Side-chain swaps in a nanobody against a VOC domain protein

The target is a VOC domain-containing protein from Bacteroidota.

Target sequence: MNLNHINLVVKEVDPAVHLFTHYLGFSLIVNRNSKMAVLENSHQFVLVLWGQELNRQEGIPEYPENFHIGFYRQDEEAVWELYNKLKGHEGLQLDAEPKKIRNTFGFYFYFEQLMIEISVNPFK

Starting nanobody, numbered sequentially along the chain: QVQLQESGGGLVQAGGSLRLSCAASGRDSSNLNMGWFRQAPGKEREFVATVLRVVGLPVYADFVKGRFTLSRDNAKNMVYLQMNSLKPEDTAVYYCGAIKRGRQIEKAEGYDYWGQGTQVTVSS

The predicted pose of the binder on its target:
Amino acid sequence: MNLNHINLVVKEVDPAVHLFTHYLGFSLIVNRNSKMAVLENSHQFVLVLWGQELNRQEGIPEYPENFHIGFYRQDEEAVWELYNKLKGHEGLQLDAEPKKIRNTFGFYFYFEQLMIEISVNPFK
Amino acid sequence: QVQLQESGGGLVQAGGSLRLSCAASGRDSSNLNMGWFRQAPGKEREFVATVLRVVGLPVYADFVKGRFTLSRDNAKNMVYLQMNSLKPEDTAVYYCGAIKRGRQIEKAEGYDYWGQGTQVTVSS
Repeated sequence: MNLNHINLVVKEVDPAVHLFTHYLGFSLIVNRNSKMAVLENSHQFVLVLWGQELNRQEGIPEYPENFHIGFYRQDEEAVWELYNKLKGHEGLQLDAEPKKIRNTFGFYFYFEQLMIEISVNPFK
Repeated sequence: QVQLQESGGGLVQAGGSLRLSCAASGRDSSNLNMGWFRQAPGKEREFVATVLRVVGLPVYADFVKGRFTLSRDNAKNMVYLQMNSLKPEDTAVYYCGAIKRGRQIEKAEGYDYWGQGTQVTVSS
């Protein structure tokens, strides 16, 4: 069994497309009038960015506490490199620098209310 | 090498219906998204519809406005375009196209394989 896609509900589709394509290793497959987009990474994992207006809702979607998605980087230097790039990007909330977290090294940031984890793969 | 074979074109009166079929054969066709473009005399190939293999999501050009339905039979490696409420302006050669995953599906320039085309003529 292979987890091959997720559908993330966002308020602003185009800013989300920019984040995932410029920083998180996805390529754009299609953008339907800035209301929904489909992205795919080099591992053939599909990300659907679903605009909340398609659910007839307004505002920024809320997520349960501690809900997040995570990305592994090769080493601590790669984690720092991404952190420094994201720190210069408007519209992201970065609360703390990379540090030891559990059995690895990384940091968290937010796009809208979505928490995203960037860390070193602890199982190398 | 992938080979695409279209069928189902013909002459129909305005308001009528046609069903186009495209059969894909050859090695490595499992990593391809498949869809339809059309070309009227003196014009460039125009995106009509493509179905994304992984999520089964059909994507349509705006001019379709619900008149066409795209479907895929994975077992037969077939893609179908049901065209209803046809108008004289739908007159064109319809091409089946196939494109590698991870690429934008609405741009003809990115497609790797094309069929020979099937003529659709809609009389007033």

All structures and binding effects here are computed predictions, not measurements.

What happens with L52N in the binder's CDR2 loop and Q104N in its CDR3 loop?

Result: The pair is predicted to be strongly deleterious. Leu52 originally rests against target Ile29 and Val38, and Gln104 against target Leu28. The candidate has no reliable placement. Short, polar asparagine may suit these greasy surfaces poorly.

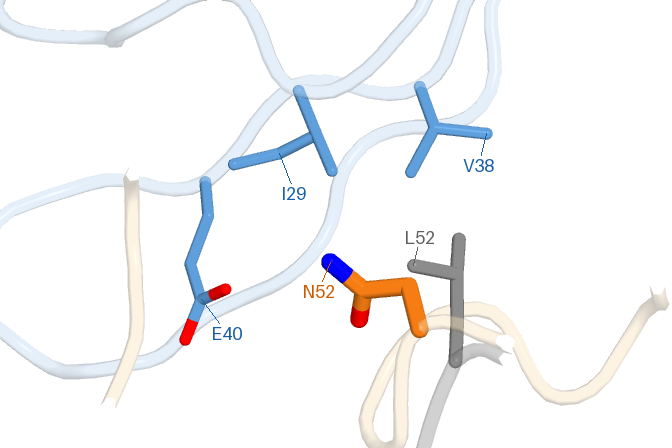
L52N overlaid on the earlier pose near target Ile29, Val38 and Glu40, with the old side chain gray, the new orange and target residues blue. These views use one predicted model apiece and draw its polar contacts as dashes; only those that persist from model to model count as bonds in the text.

How about P58N in CDR2 with G102R in CDR3?

Result: This candidate is predicted to be strongly deleterious. Pro58 has no lasting target contact, while Gly102's backbone hydrogen-bonds to target Glu40. No dependable complex emerges after the swaps, either of which could alter loop shape.

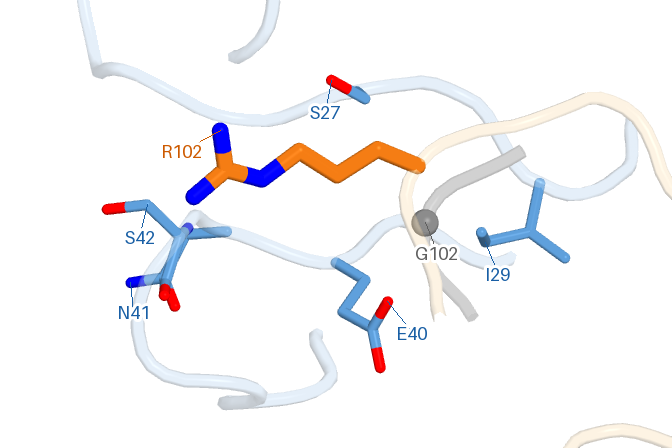
G102R near target Ser27, Glu40, Asn41 and Ser42.

What do R101K and I105L do to CDR3?

Result: Though chemically conservative, they are predicted to be highly deleterious. Arg101 forms a salt bridge with target Glu40, and Ile105 lies against target Ile29 and Val30, bonding backbone to backbone with the former. The candidate cannot be placed confidently, suggesting that shape matters beyond charge or greasiness.

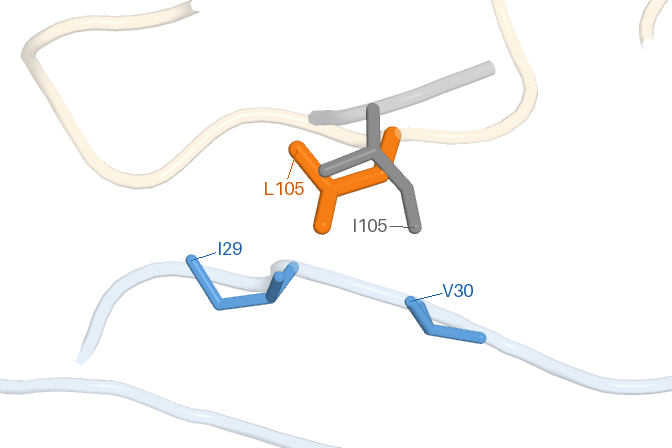
I105L beside target Ile29 and Val30.

What if G102R accompanies I105L?

Result: The prediction is again strongly deleterious. The swaps sit where the binder's backbone bonds to target Glu40 and Ile29, but without a trustworthy new structure, the cause stays unresolved.

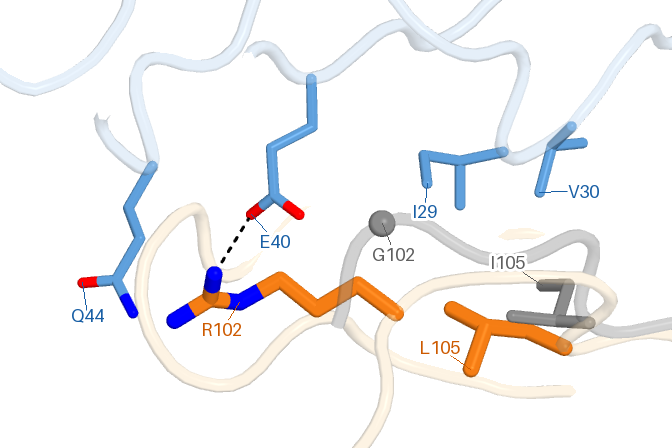
G102R and I105L near target Ile29, Val30, Glu40 and Gln44.

How does L52I fare alone?

Result: It is predicted to be beneficial and becomes the running best. Isoleucine keeps leucine's contact with target Val38 but loses Ile29 in this model, while binder Leu57 gains target Met36. Branching closer to the backbone may settle CDR2 differently while preserving its hydrophobic character.

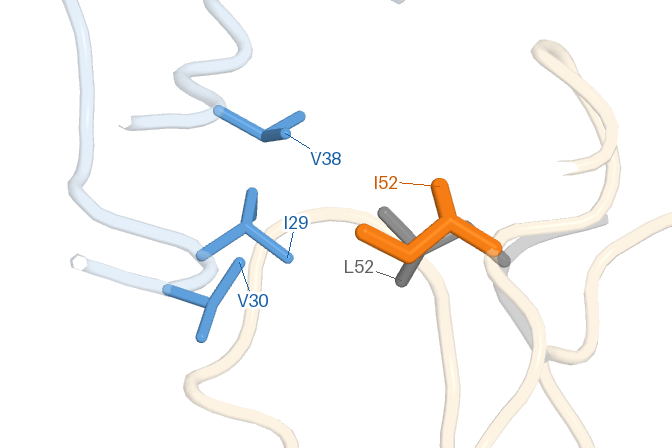
L52I beside target Ile29, Val30 and Val38.

What about the neighboring CDR3 swaps G102R, R103K and Q104E?

Result: Together they are predicted to be beneficial, and all join the running best. Where glycine offered a backbone bond, Arg102 hydrogen-bonds to target Ser27 and the Gly25 backbone, and lies along Glu40, Asn41 and Ser42. Binder Lys103 and Glu104 keep their predecessors' contacts around target Leu28. Arginine's long, polar side chain plausibly suits this patch, although its contribution is not isolated, and its earlier pairings fare badly.

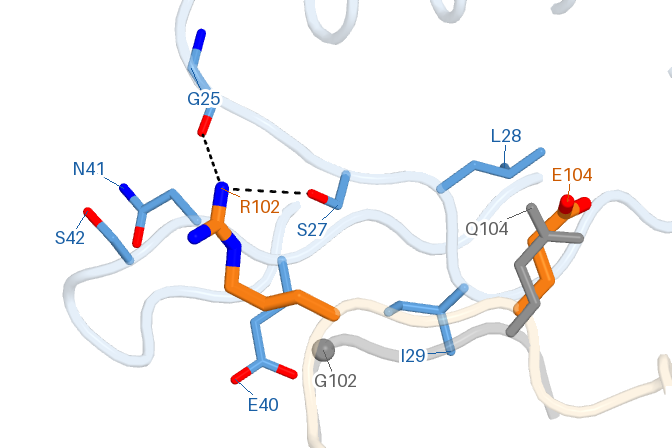
G102R and Q104E near target Gly25, Ser27, Leu28 and Glu40.

Does K103H make a difference?

Result: The swap is predicted to be deleterious. Both side chains only graze target Leu28 and Ile29. The effect may be indirect, since binder Val55 loses target Val46 and binder Tyr60 loses its backbone bond to target Arg32.

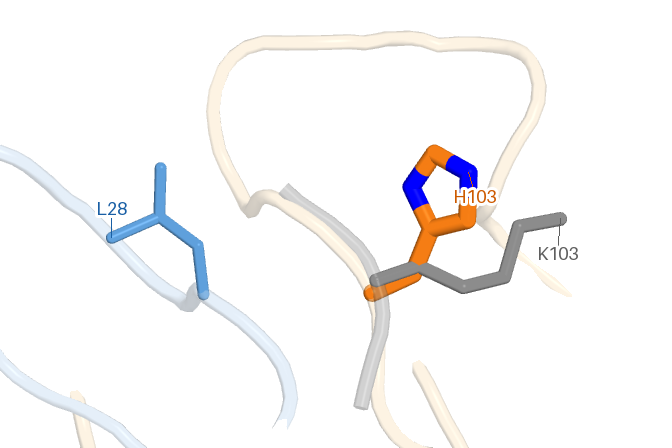
K103H beside target Leu28.

What comes of V54Y in CDR2 together with R102W?

Result: A strongly deleterious effect is predicted. Val54 sits against target Gln44 and Val46, and Arg102 bonds to target Gly25 and Ser27. The candidate finds no convincing position, perhaps because one or both bulky rings fit poorly.

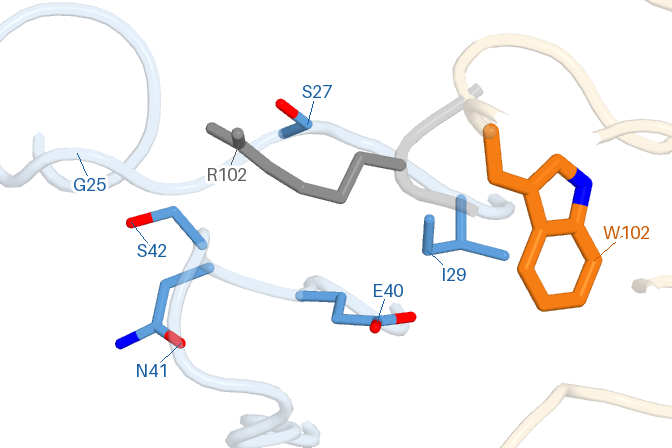
R102W overlaid on the earlier pose near target Gly25, Ser27 and Glu40.

And V55I in CDR2 with G110N in CDR3?

Result: This pair is predicted to be beneficial and enters the running best. Ile55 touches target His5 and Val46, as valine does, while binder position 110 has no stable contact either way. Isoleucine might fill the space better, but the contacts do not explain the gain.

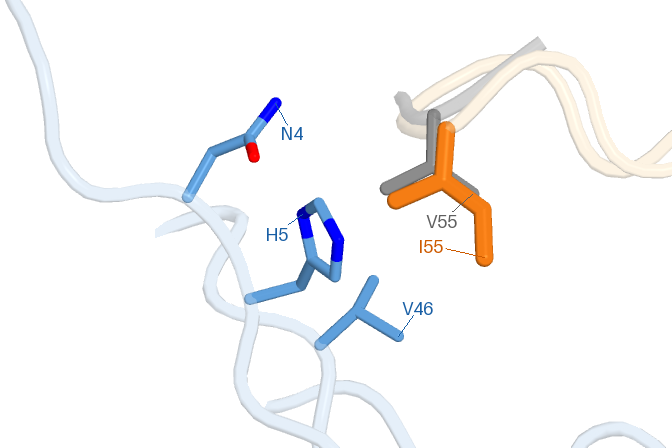
V55I beside target Asn4, His5 and Val46.

What does V54T do by itself?

Result: It is predicted to be neutral and is not kept. Threonine preserves valine's contact with target Val46 and hydrogen-bonds to Glu40 and, through its own backbone, Asn4. The bonding may only repay the cost of taking a hydroxyl out of water.

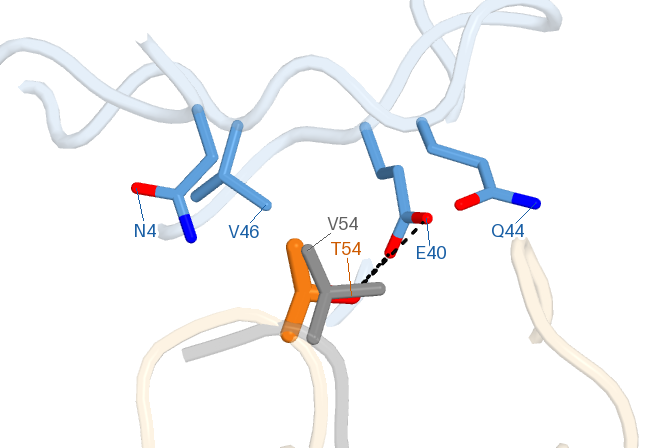
V54T near target Asn4, Glu40 and Val46.

What if L57F joins V54T in CDR2?

Result: The prediction is neutral, so the running best stands. Thr54 makes the same bonds again. Leu57 only brushes target Val38 and Phe57 finds no steady partner, suggesting that this position contributes little here.

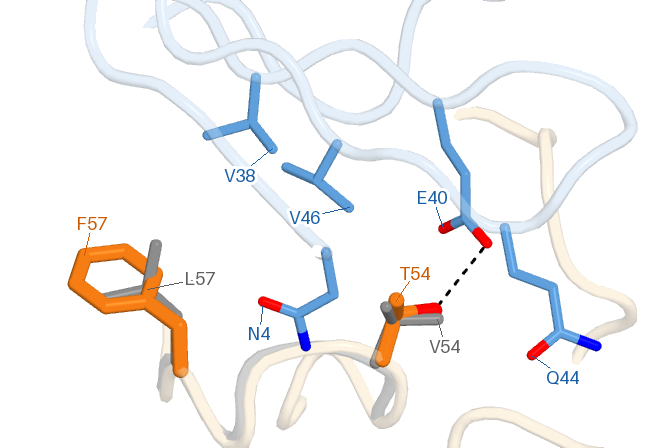
V54T and L57F near target Asn4, Val38, Glu40 and Val46.

How do V54K, R101T and K103Y fare together?

Result: They are predicted to be deleterious. Lys54 adds contact with target Gln44, and Tyr103 stays peripheral. Thr101 still touches target Glu40 but, being short and uncharged, gives up the salt bridge and Gln44 contact, a plausible part of the cost.

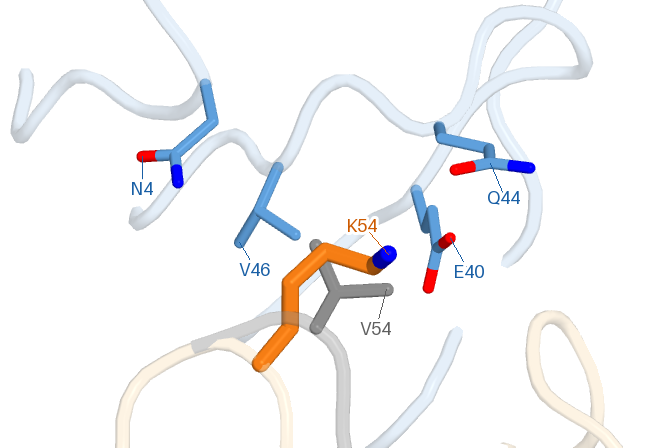
V54K near target Glu40, Gln44 and Val46.

What follows from V59D in CDR2 plus R102L?

Result: This combination is predicted to be deleterious. Asp59 trades packing against target Arg32 for a salt bridge with it. Leu102 covers the same patch as arginine but drops the hydrogen bonds to target Gly25, Ser27 and Glu40, which may outweigh the new charge pair.

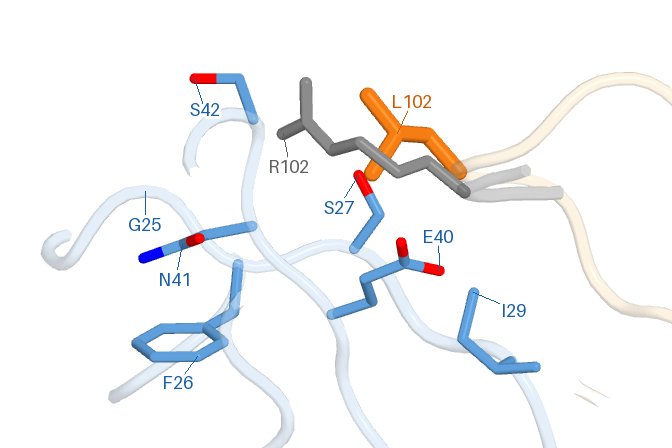
R102L near target Gly25, Ser27, Glu40 and Asn41.

How about K103L alone?

Result: Leucine here is predicted to be deleterious. Like lysine, it merely skims target Leu28 and Ile29. Elsewhere, binder Arg101 loses its salt bridge to target Glu40 and binder Val59 leaves target Arg32, again suggesting an indirect effect.

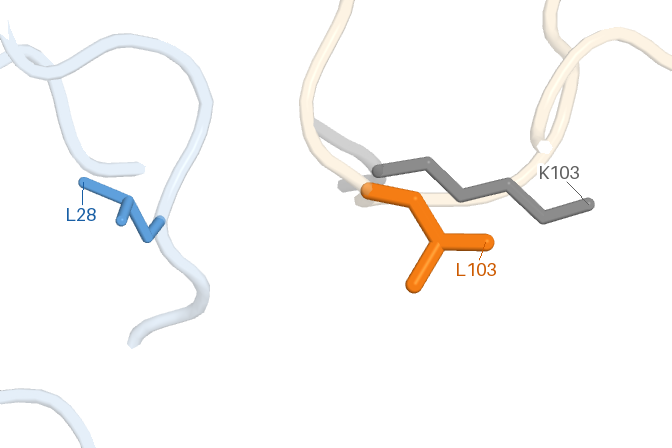
K103L beside target Leu28.

What happens with V54L, L57M and I105F?

Result: The trio is predicted to be deleterious. Leu54 spreads onto target Glu40 and Gln44 while binder Arg101 loses both, so the two may compete for space. Met57 stays marginal, and Phe105 holds target Ile29 but loses Val30.

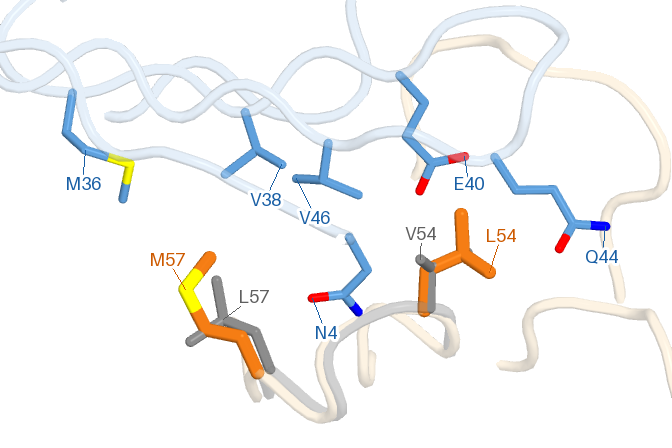
V54L and L57M near target Met36, Val38, Glu40 and Gln44.

Do E104I and E106Y in CDR3 change things?

Result: They are predicted to be neutral and are left behind. Ile104 retains contact with target Leu28. Tyr106 stays against target Val30, exchanging glutamate's salt bridge to Arg32 for a hydrogen bond to the Asn31 backbone, possibly an even trade.

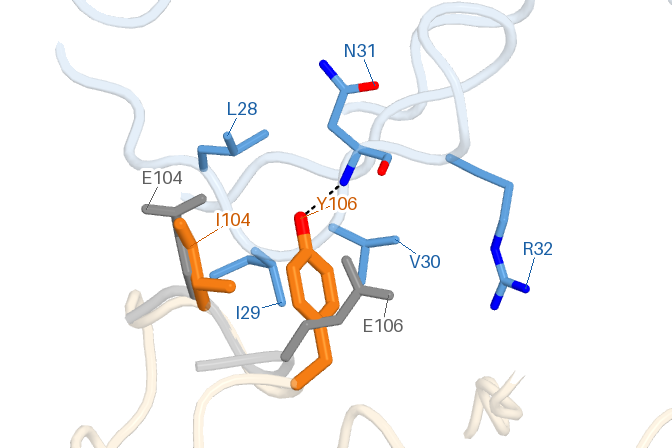
E104I and E106Y near target Leu28, Val30, Asn31 and Arg32.

What about V59E, R101Q and R102T?

Result: These swaps are predicted to be strongly deleterious. They replace Val59, which rests on target Val30 and Arg32, and the arginines around target Glu40. No reliable arrangement emerges, though losing positive charge near that glutamate could contribute.

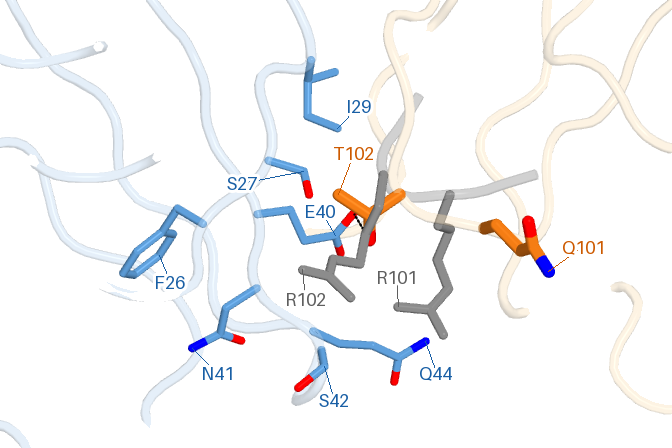
R101Q and R102T near target Ser27, Glu40 and Gln44.

How do I52L, V54I and K103L combine?

Result: The predicted effect is deleterious. Leu52 loses target Ile29, which Ile52 touches in the running best. Ile54 gains target Asn4, Glu40 and Gln44, while binder Arg101 loses its salt bridge. K103L alone also breaks that bridge, so crowding need not be the cause.

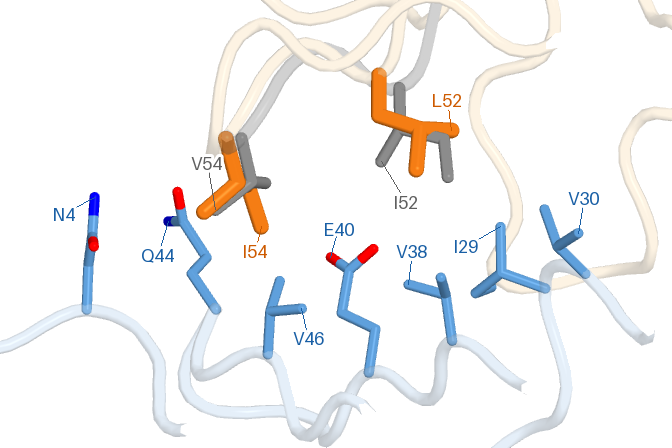
I52L and V54I near target Ile29, Val38, Glu40 and Val46.

The overall best carries L52I, V55I, G102R, R103K, Q104E and G110N. Together they are predicted to be strongly beneficial relative to the start, with moderate confidence in the modelled interface.

Final sequence: QVQLQESGGGLVQAGGSLRLSCAASGRDSSNLNMGWFRQAPGKEREFVATVIRVIGLPVYADFVKGRFTLSRDNAKNMVYLQMNSLKPEDTAVYYCGAIKRRKEIEKAENYDYWGQGTQVTVSS

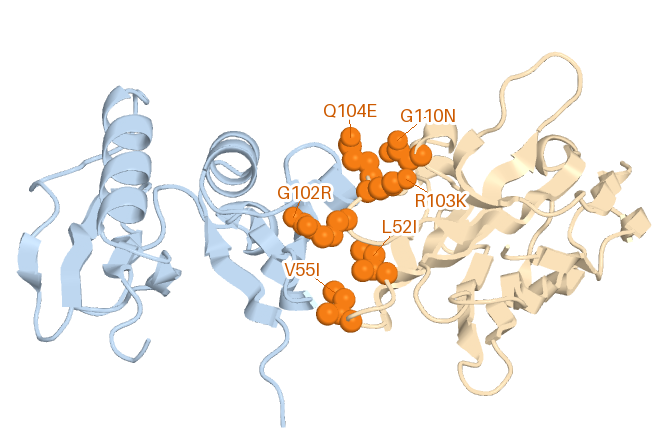
The final complex, with the target pale blue, the binder pale orange and side chains that differ from the start as orange spheres.

Against this target, the predictions favor compact, branched hydrophobic side chains on the target's strands: binder Ile52 on target Ile29 and Val38, binder Val54 and Ile55 around target Val46, and binder Val59 and Ile105 around target Val30. They also favor arginines at binder positions 101 and 102, the first pairing with target Glu40 and the second hydrogen-bonding around target Gly25 and Ser27. Binder Asp62 and Glu106 complement target Arg32, although E106Y is tolerated alongside E104I, as is threonine at binder position 54.

The predictions disfavor histidine or leucine in place of binder Lys103, despite its slight contact. They also caution against enlarging binder Val54 or replacing Arg101, Arg102 or Ile105, though that evidence comes entirely from combined swaps.